# Fitting a helical minibinder to a cyanobacterial response regulator

A binding site that mixes hydrocarbon and charge poses two problems at once: its partner must cover the nonpolar groups while leaving the charged ones paired or hydrated. The target here, a response regulator from Cyanobacteriota, presented such a surface to a 92-residue minibinder.

Target sequence: MQQILIAEDEPRITAFVEKGLRKFGYDTTIANNGYEALQFAQTRPFDVILLDLGLPGKDGWFVLDEIRRLKQQALVIIVTARDGESDRAESMRRGASDYITKPFRFSDLLACIQVHLSHRV

Starting binder sequence: SKELEEKRKEFEELERRFLEVIKKYEGDPEGRKLLKKHKNDHPFLKALIKEAMELPESDPSFQLLKNEIKAFVKEFEEDIKRAVEEAERELQ

Binder helices 2 and 3 lay across a target patch formed by Ile13, Phe16, Phe24, Pro103, Phe104 and Phe106, bordered by Glu10, Arg12, Lys19, Lys23 and Arg105. All structures and binding changes described here were predicted by computation rather than observed. Each candidate was made from, and compared with, the best design so far, called the parent.

## The aromatic patch and its lysine border

The first candidate carried K7L+E68A. Binder Lys7, in helix 1, had no lasting contact with the target, whereas Glu68 lay against target Phe16 and Lys19 and formed a salt bridge with Lys23. Against the parent, the variant lost on predicted affinity. Its placement was uncertain, but removing a carboxylate beside two lysines was a plausible cost.

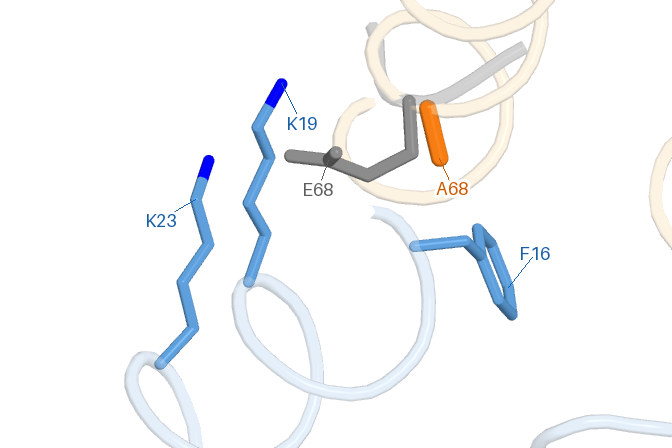
E68A is laid onto the parent's pose, with the old side chain gray, the new one orange, and target Phe16, Lys19 and Lys23 blue. Only one of the repeated predictions is pictured each time, with dashes for its possible hydrogen bonds; some don't hold up in repeat predictions, and the text doesn't count them.

L64W+E68Y changed the same glutamate along with binder Leu64, which touched target Lys23 and Phe24. The pair was likely detrimental to binding. No reliable arrangement emerged, so lost charge could not be distinguished from crowding by two large rings.

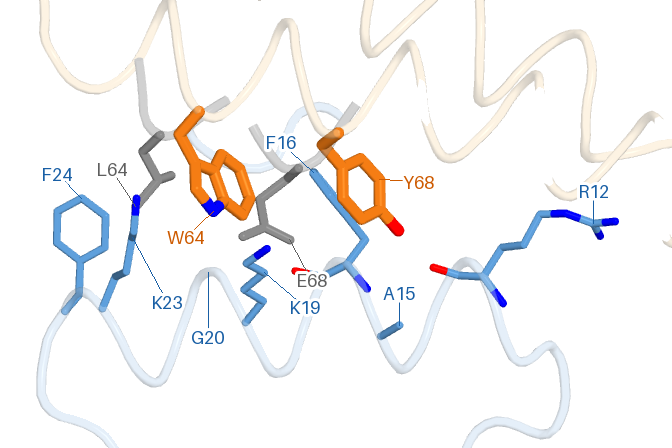
L64W+E68Y is shown with target residues including Phe16, Lys19, Lys23 and Phe24.

F44I+F72W replaced two binder phenylalanines: Phe44, seated among target Ile13, Phe16, Pro103 and Phe104, and Phe72, resting against target Arg12. The edits were predicted to reduce affinity greatly, and the complex could not be modelled with confidence. Isoleucine branches near the backbone and may have fitted poorly, though tryptophan's bulk could also have contributed.

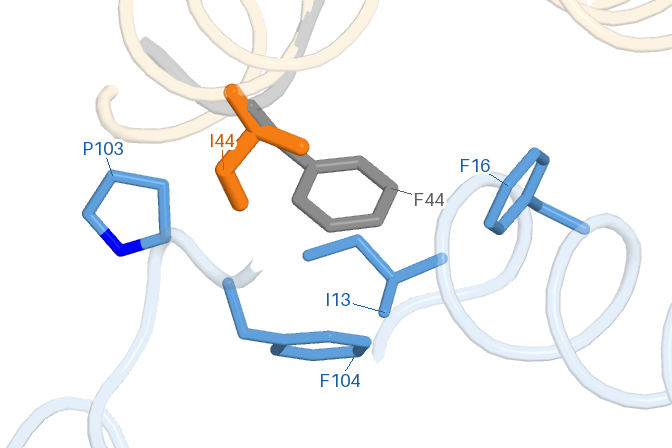
F44I is overlaid on the parent's pose among target Ile13, Phe16, Pro103 and Phe104.

F44R+L48I altered Phe44 and its helix 2 neighbour Leu48, both of which touched target Phe16. Predicted binding suffered severely. There was no dependable structure to inspect, but burying arginine's charge among nonpolar groups would be expensive. Isoleucine's share remained unknown.

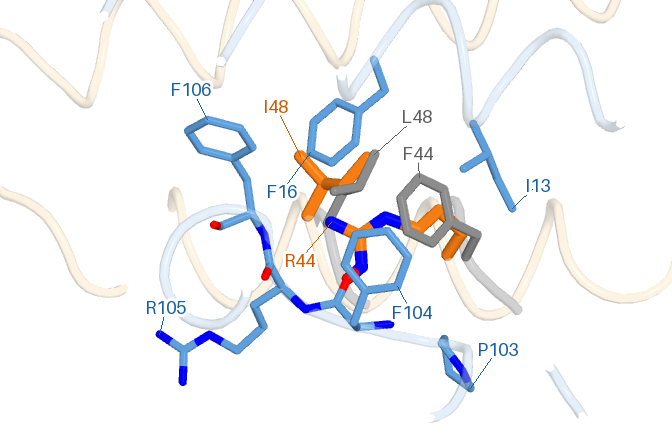
F44R+L48I appears beside target Ile13, Phe16 and Pro103 through Phe106.

## The two ends of the interface

D41N neutralized binder Asp41, which touched target Arg12 and sat near the like charge of Glu10. For modelled binding, the edit was inconsequential, and the starting design remained the parent. Binder Asn41 and His38 gained hydrogen bonds to target Glu10 while Asn40 lost its own, suggesting an exchange of interactions with little net gain.

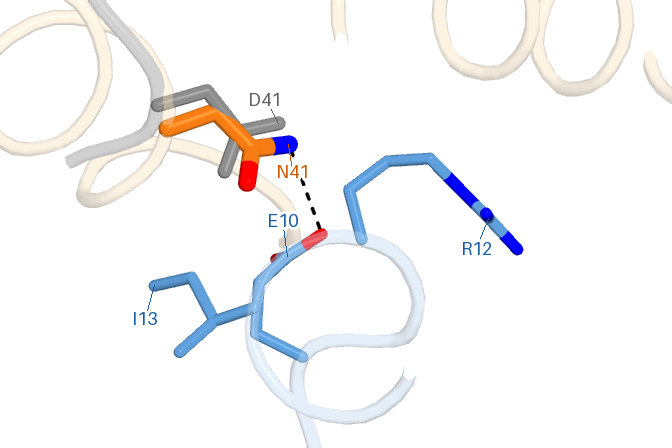
D41N is shown with target Glu10, Arg12 and Ile13.

At the other end, S61L replaced binder Ser61, a helix 3 residue with no persistent target contact. The variant won on predicted affinity and became the parent. Leu61 reached target Phe24, Phe106 and Ser107, and binder Leu64 added contacts with Gly20 and Phe106. Covering more nonpolar surface apparently outweighed the loss of binder Glu68's salt bridge to Lys23 and binder Phe76's contact with Arg12.

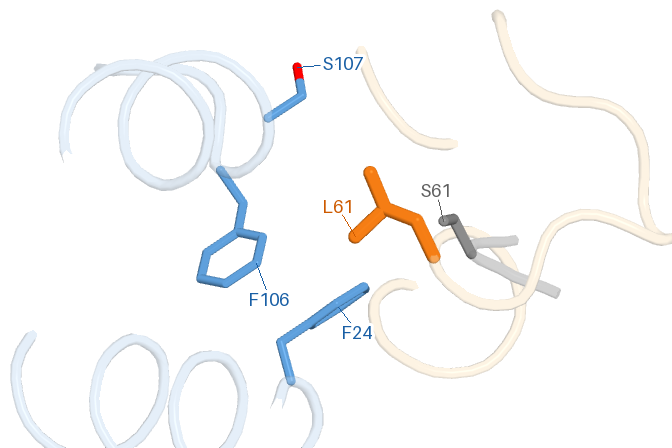
S61L is shown with target Phe24, Phe106 and Ser107.

## The central pocket and its surroundings

L64Q+E75Q put glutamine at two helix 3 positions. Leu64 had touched target Gly20, Lys23, Phe24 and Phe106, while Glu75 had paired with target Arg12 and Lys19. The combination was likely very detrimental to binding. Its geometry was unresolved, but it plausibly sacrificed both hydrophobic packing and charge pairing.

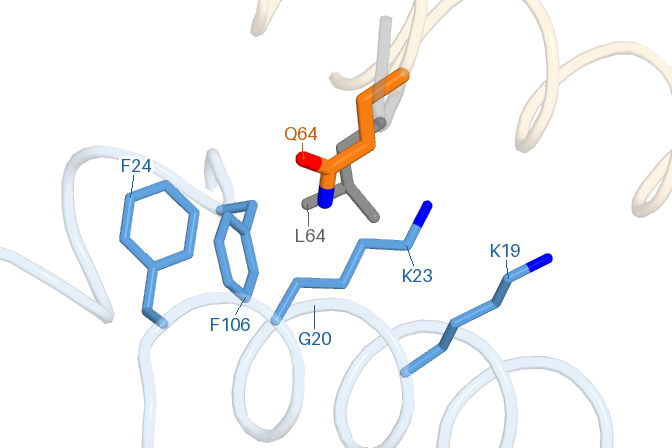
L64Q appears with target Lys19, Gly20, Lys23, Phe24 and Phe106.

F44Y+E68Y added a hydroxyl to binder Phe44 in its nonpolar pocket and replaced Glu68, which now touched target Phe16 and paired with Lys19. These edits were predicted to reduce affinity sharply. No binding mode was well supported; a buried hydroxyl without a partner and a lost salt bridge were both possible causes.

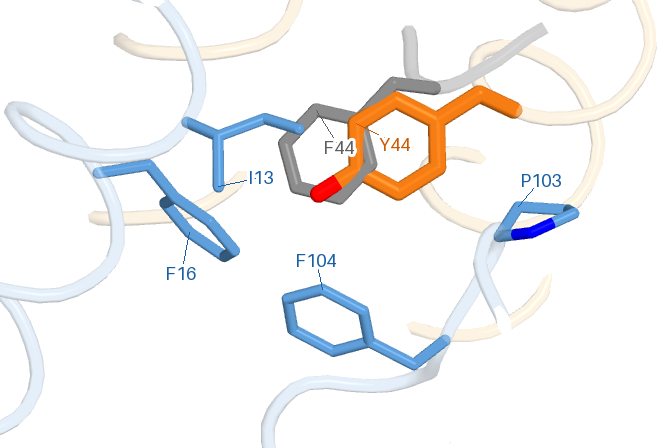
F44Y is shown among target Ile13, Phe16, Pro103 and Phe104.

D41Y+L65E changed binder Asp41, beside target Glu10 and Arg12, and binder Leu65, against Phe16. Computed binding suffered. Tyr41 made hydrogen bonds to Glu10 and the Arg12 backbone, and Glu65 still touched Phe16, but the binder lost contacts from Glu51 to Phe106 and from Leu64 to Phe24. Placing a carboxylate against the aromatic patch may have cost more than tyrosine supplied.

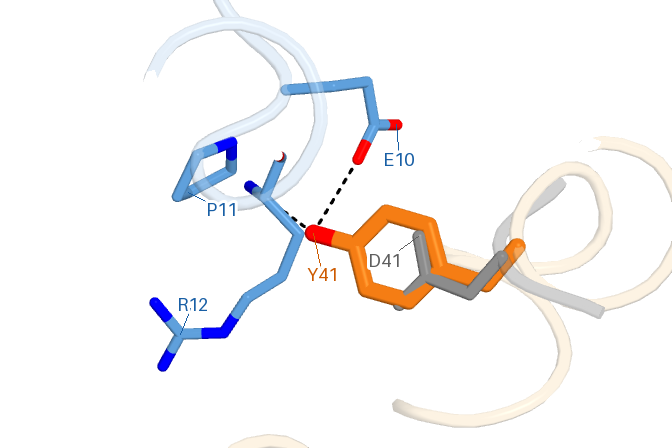
D41Y is shown with target Glu10, Pro11 and Arg12.

F44L+A71E replaced the binder's pocket phenylalanine along with Ala71, which only grazed target Lys19. For predicted binding, the pair was very harmful, and the binder's position became uncertain. Leucine's shorter, forked side chain may have filled the pocket poorly, although its effect was not isolated.

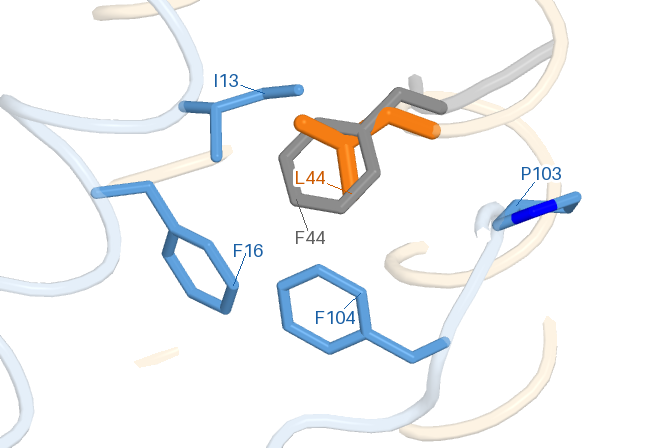
F44L appears among target Ile13, Phe16, Pro103 and Phe104.

F44Y+E68K again put tyrosine at the pocket position, this time reversing the charge of binder Glu68 beside target Phe16 and Lys19. Against the parent, the variant lost heavily on predicted affinity. Without a trustworthy structure, repulsion between lysines was only a conjecture. That both Tyr44 candidates fared so poorly also cast suspicion on the hydroxyl.

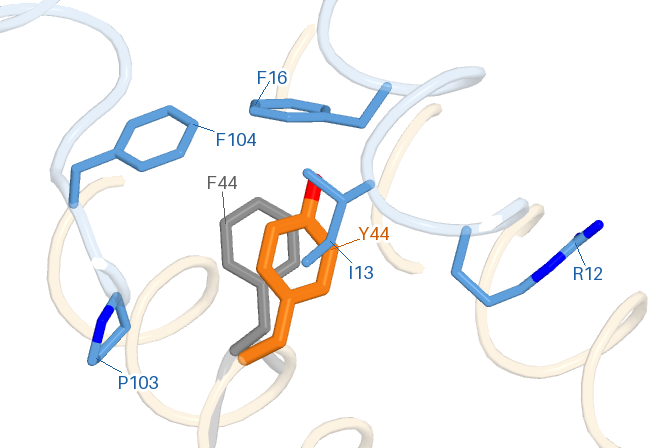
F44Y is laid onto the parent's pose with target Arg12, Ile13, Phe16, Pro103 and Phe104.

F72N removed the binder ring that rested against target Arg12. The edit was likely detrimental to binding. Asn72 scarcely reached the arginine, and although binder Asp41 gained a salt bridge to it, Phe44 lost contact with target Phe104 and Ala47 with target Pro103. The ring may therefore have helped seat helix 2 as well as covering Arg12.

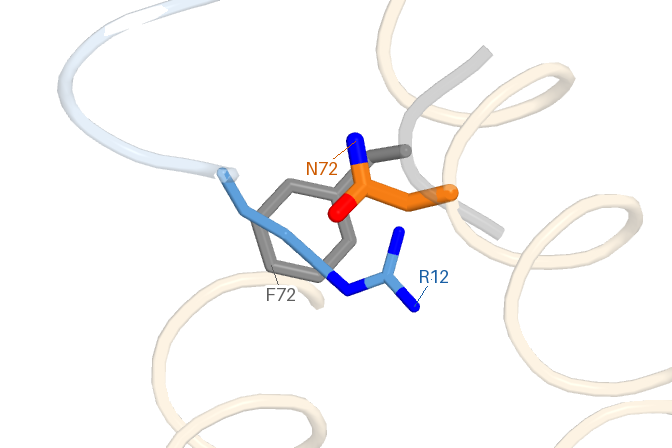
F72N is shown beside target Arg12.

L48M+L64F exchanged two binder leucines: Leu48, against target Phe16, and Leu64, against Gly20, Lys23, Phe24 and Phe106. The pair was predicted to enhance affinity, and both edits joined S61L in the parent. Met48 kept the Phe16 contact, while Phe64 spanned Phe16, Lys19, Gly20, Lys23 and Phe106, although binder Glu75 lost its bridge to Lys19. Glycine's lack of a side chain may have left room for a ring, but neither edit could be credited alone.

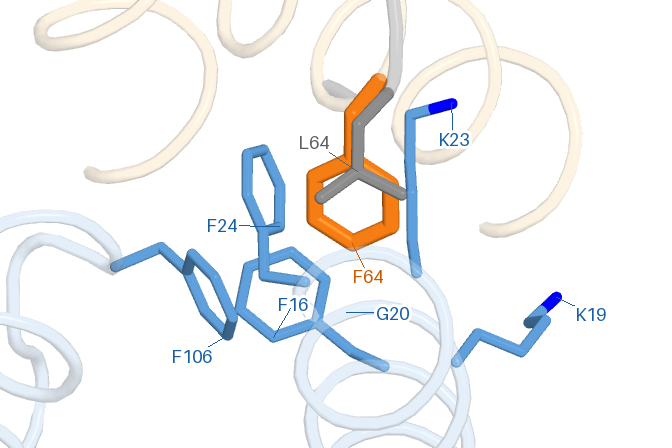
L64F appears with target Phe16, Lys19, Gly20, Lys23, Phe24 and Phe106.

F44M changed only the binder residue lying among target Ile13, Phe16, Pro103 and Phe104. Predicted binding improved greatly, and the edit was carried forward. Met44 retained all four contacts, while binder Pro43 reached Pro103 and Glu75 settled against Arg12. Since the pocket partners were unchanged, fit was the likely explanation: methionine is nonpolar, unbranched and flexible, a combination that no other residue tried there offered.

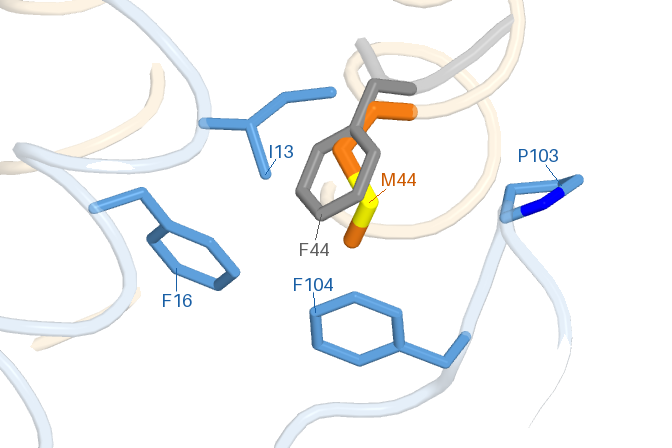
F44M is shown among target Ile13, Phe16, Pro103 and Phe104.

## The rim near Arg105 and Arg12

A47F enlarged binder Ala47, which touched Pro103 in a target loop. For modelled binding, the edit was harmful. Phe47 reached Pro103, Phe104 and Arg105, but interactions around target Arg12 shifted, with binder His38 and Asp41 gaining bonds to it and Glu75 losing its salt bridge. The contacts did not clearly explain the result; the ring may have disturbed the binder's seating.

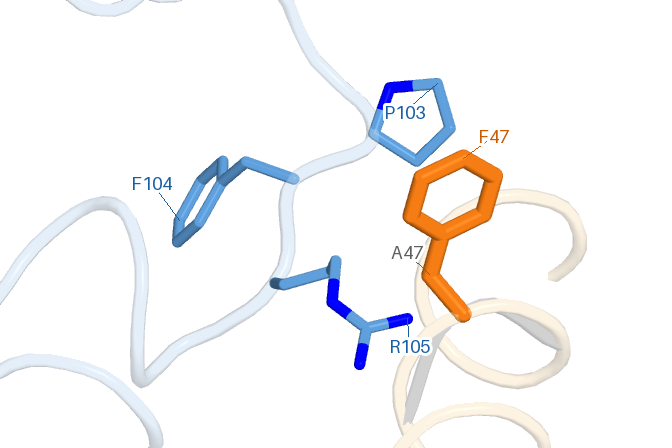
A47F appears beside target Pro103, Phe104 and Arg105.

F76D replaced binder Phe76, which in this parent again lay against target Arg12. The variant lost on predicted affinity. Asp76 formed a salt bridge with the arginine, while binder Phe64 lost a contact it had been making with target Phe24. With binder Glu75 and Asp79 already pairing with Arg12, another carboxylate probably offered less than the ring had.

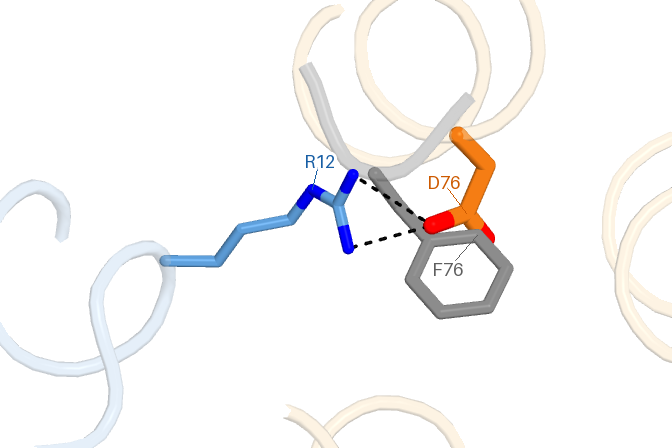
F76D is shown beside target Arg12.

E51H changed binder Glu51, which touched target Arg105 and made hydrogen bonds to Ser107 and to the backbone of Phe106 and Ser107. The edit was likely neutral for binding and was not retained. His51 lay against all three residues and kept a hydrogen bond to Ser107, so added packing may have offset the lost backbone bonds.

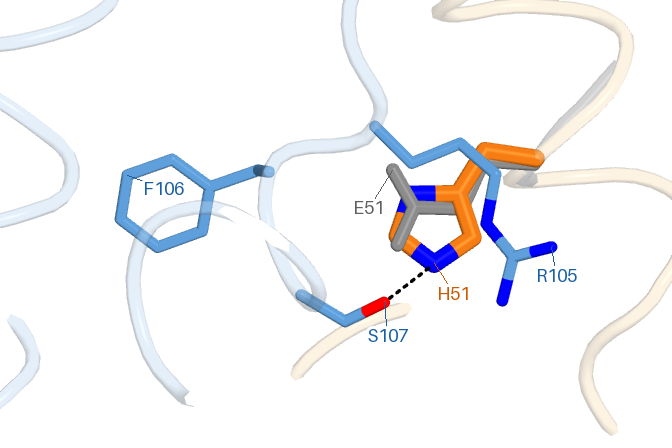
E51H is shown with target Arg105, Phe106 and Ser107.

## The interface as a whole

The best design carried F44M+L48M+S61L+L64F. It was predicted to bind far better than the starting design, through a confidently modelled interface.

Final binder sequence: SKELEEKRKEFEELERRFLEVIKKYEGDPEGRKLLKKHKNDHPMLKAMIKEAMELPESDPLFQFLKNEIKAFVKEFEEDIKRAVEEAERELQ

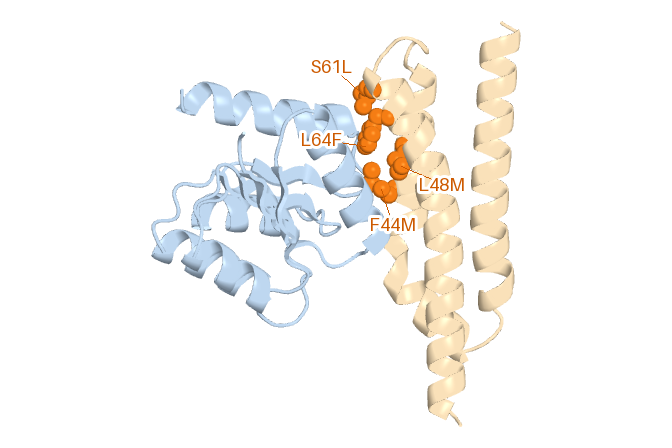
The final complex is shown with the target pale blue, the binder pale orange, and side chains that differ from the start as orange spheres.

The predictions favored a nonpolar binder core of suitable shape. Methionine at position 44 suited the pocket of target Ile13, Phe16, Pro103 and Phe104, and leucine at 61 extended coverage toward target Phe24. Binder Met48 and Phe64, supported only as a pair, joined Leu65 around target Phe16.

At the rim, the predictions favored binder phenylalanines at 72 and 76 against target Arg12, and a small residue at 47 beside Pro103. The best design also kept the acids Glu54, Glu68, Glu75 and Asp79 opposite target Arg105, Lys19 and Arg12, while binder positions 41 and 51 tolerated asparagine and histidine, respectively.

The models disfavored bulk at 47 and small polar replacements at 72 or 76. On the weaker evidence of paired edits, they also argued against branched aliphatic, hydroxyl-bearing or charged residues at 44, polar residues at 64 or 65, and removal of the acids at 68 and 75.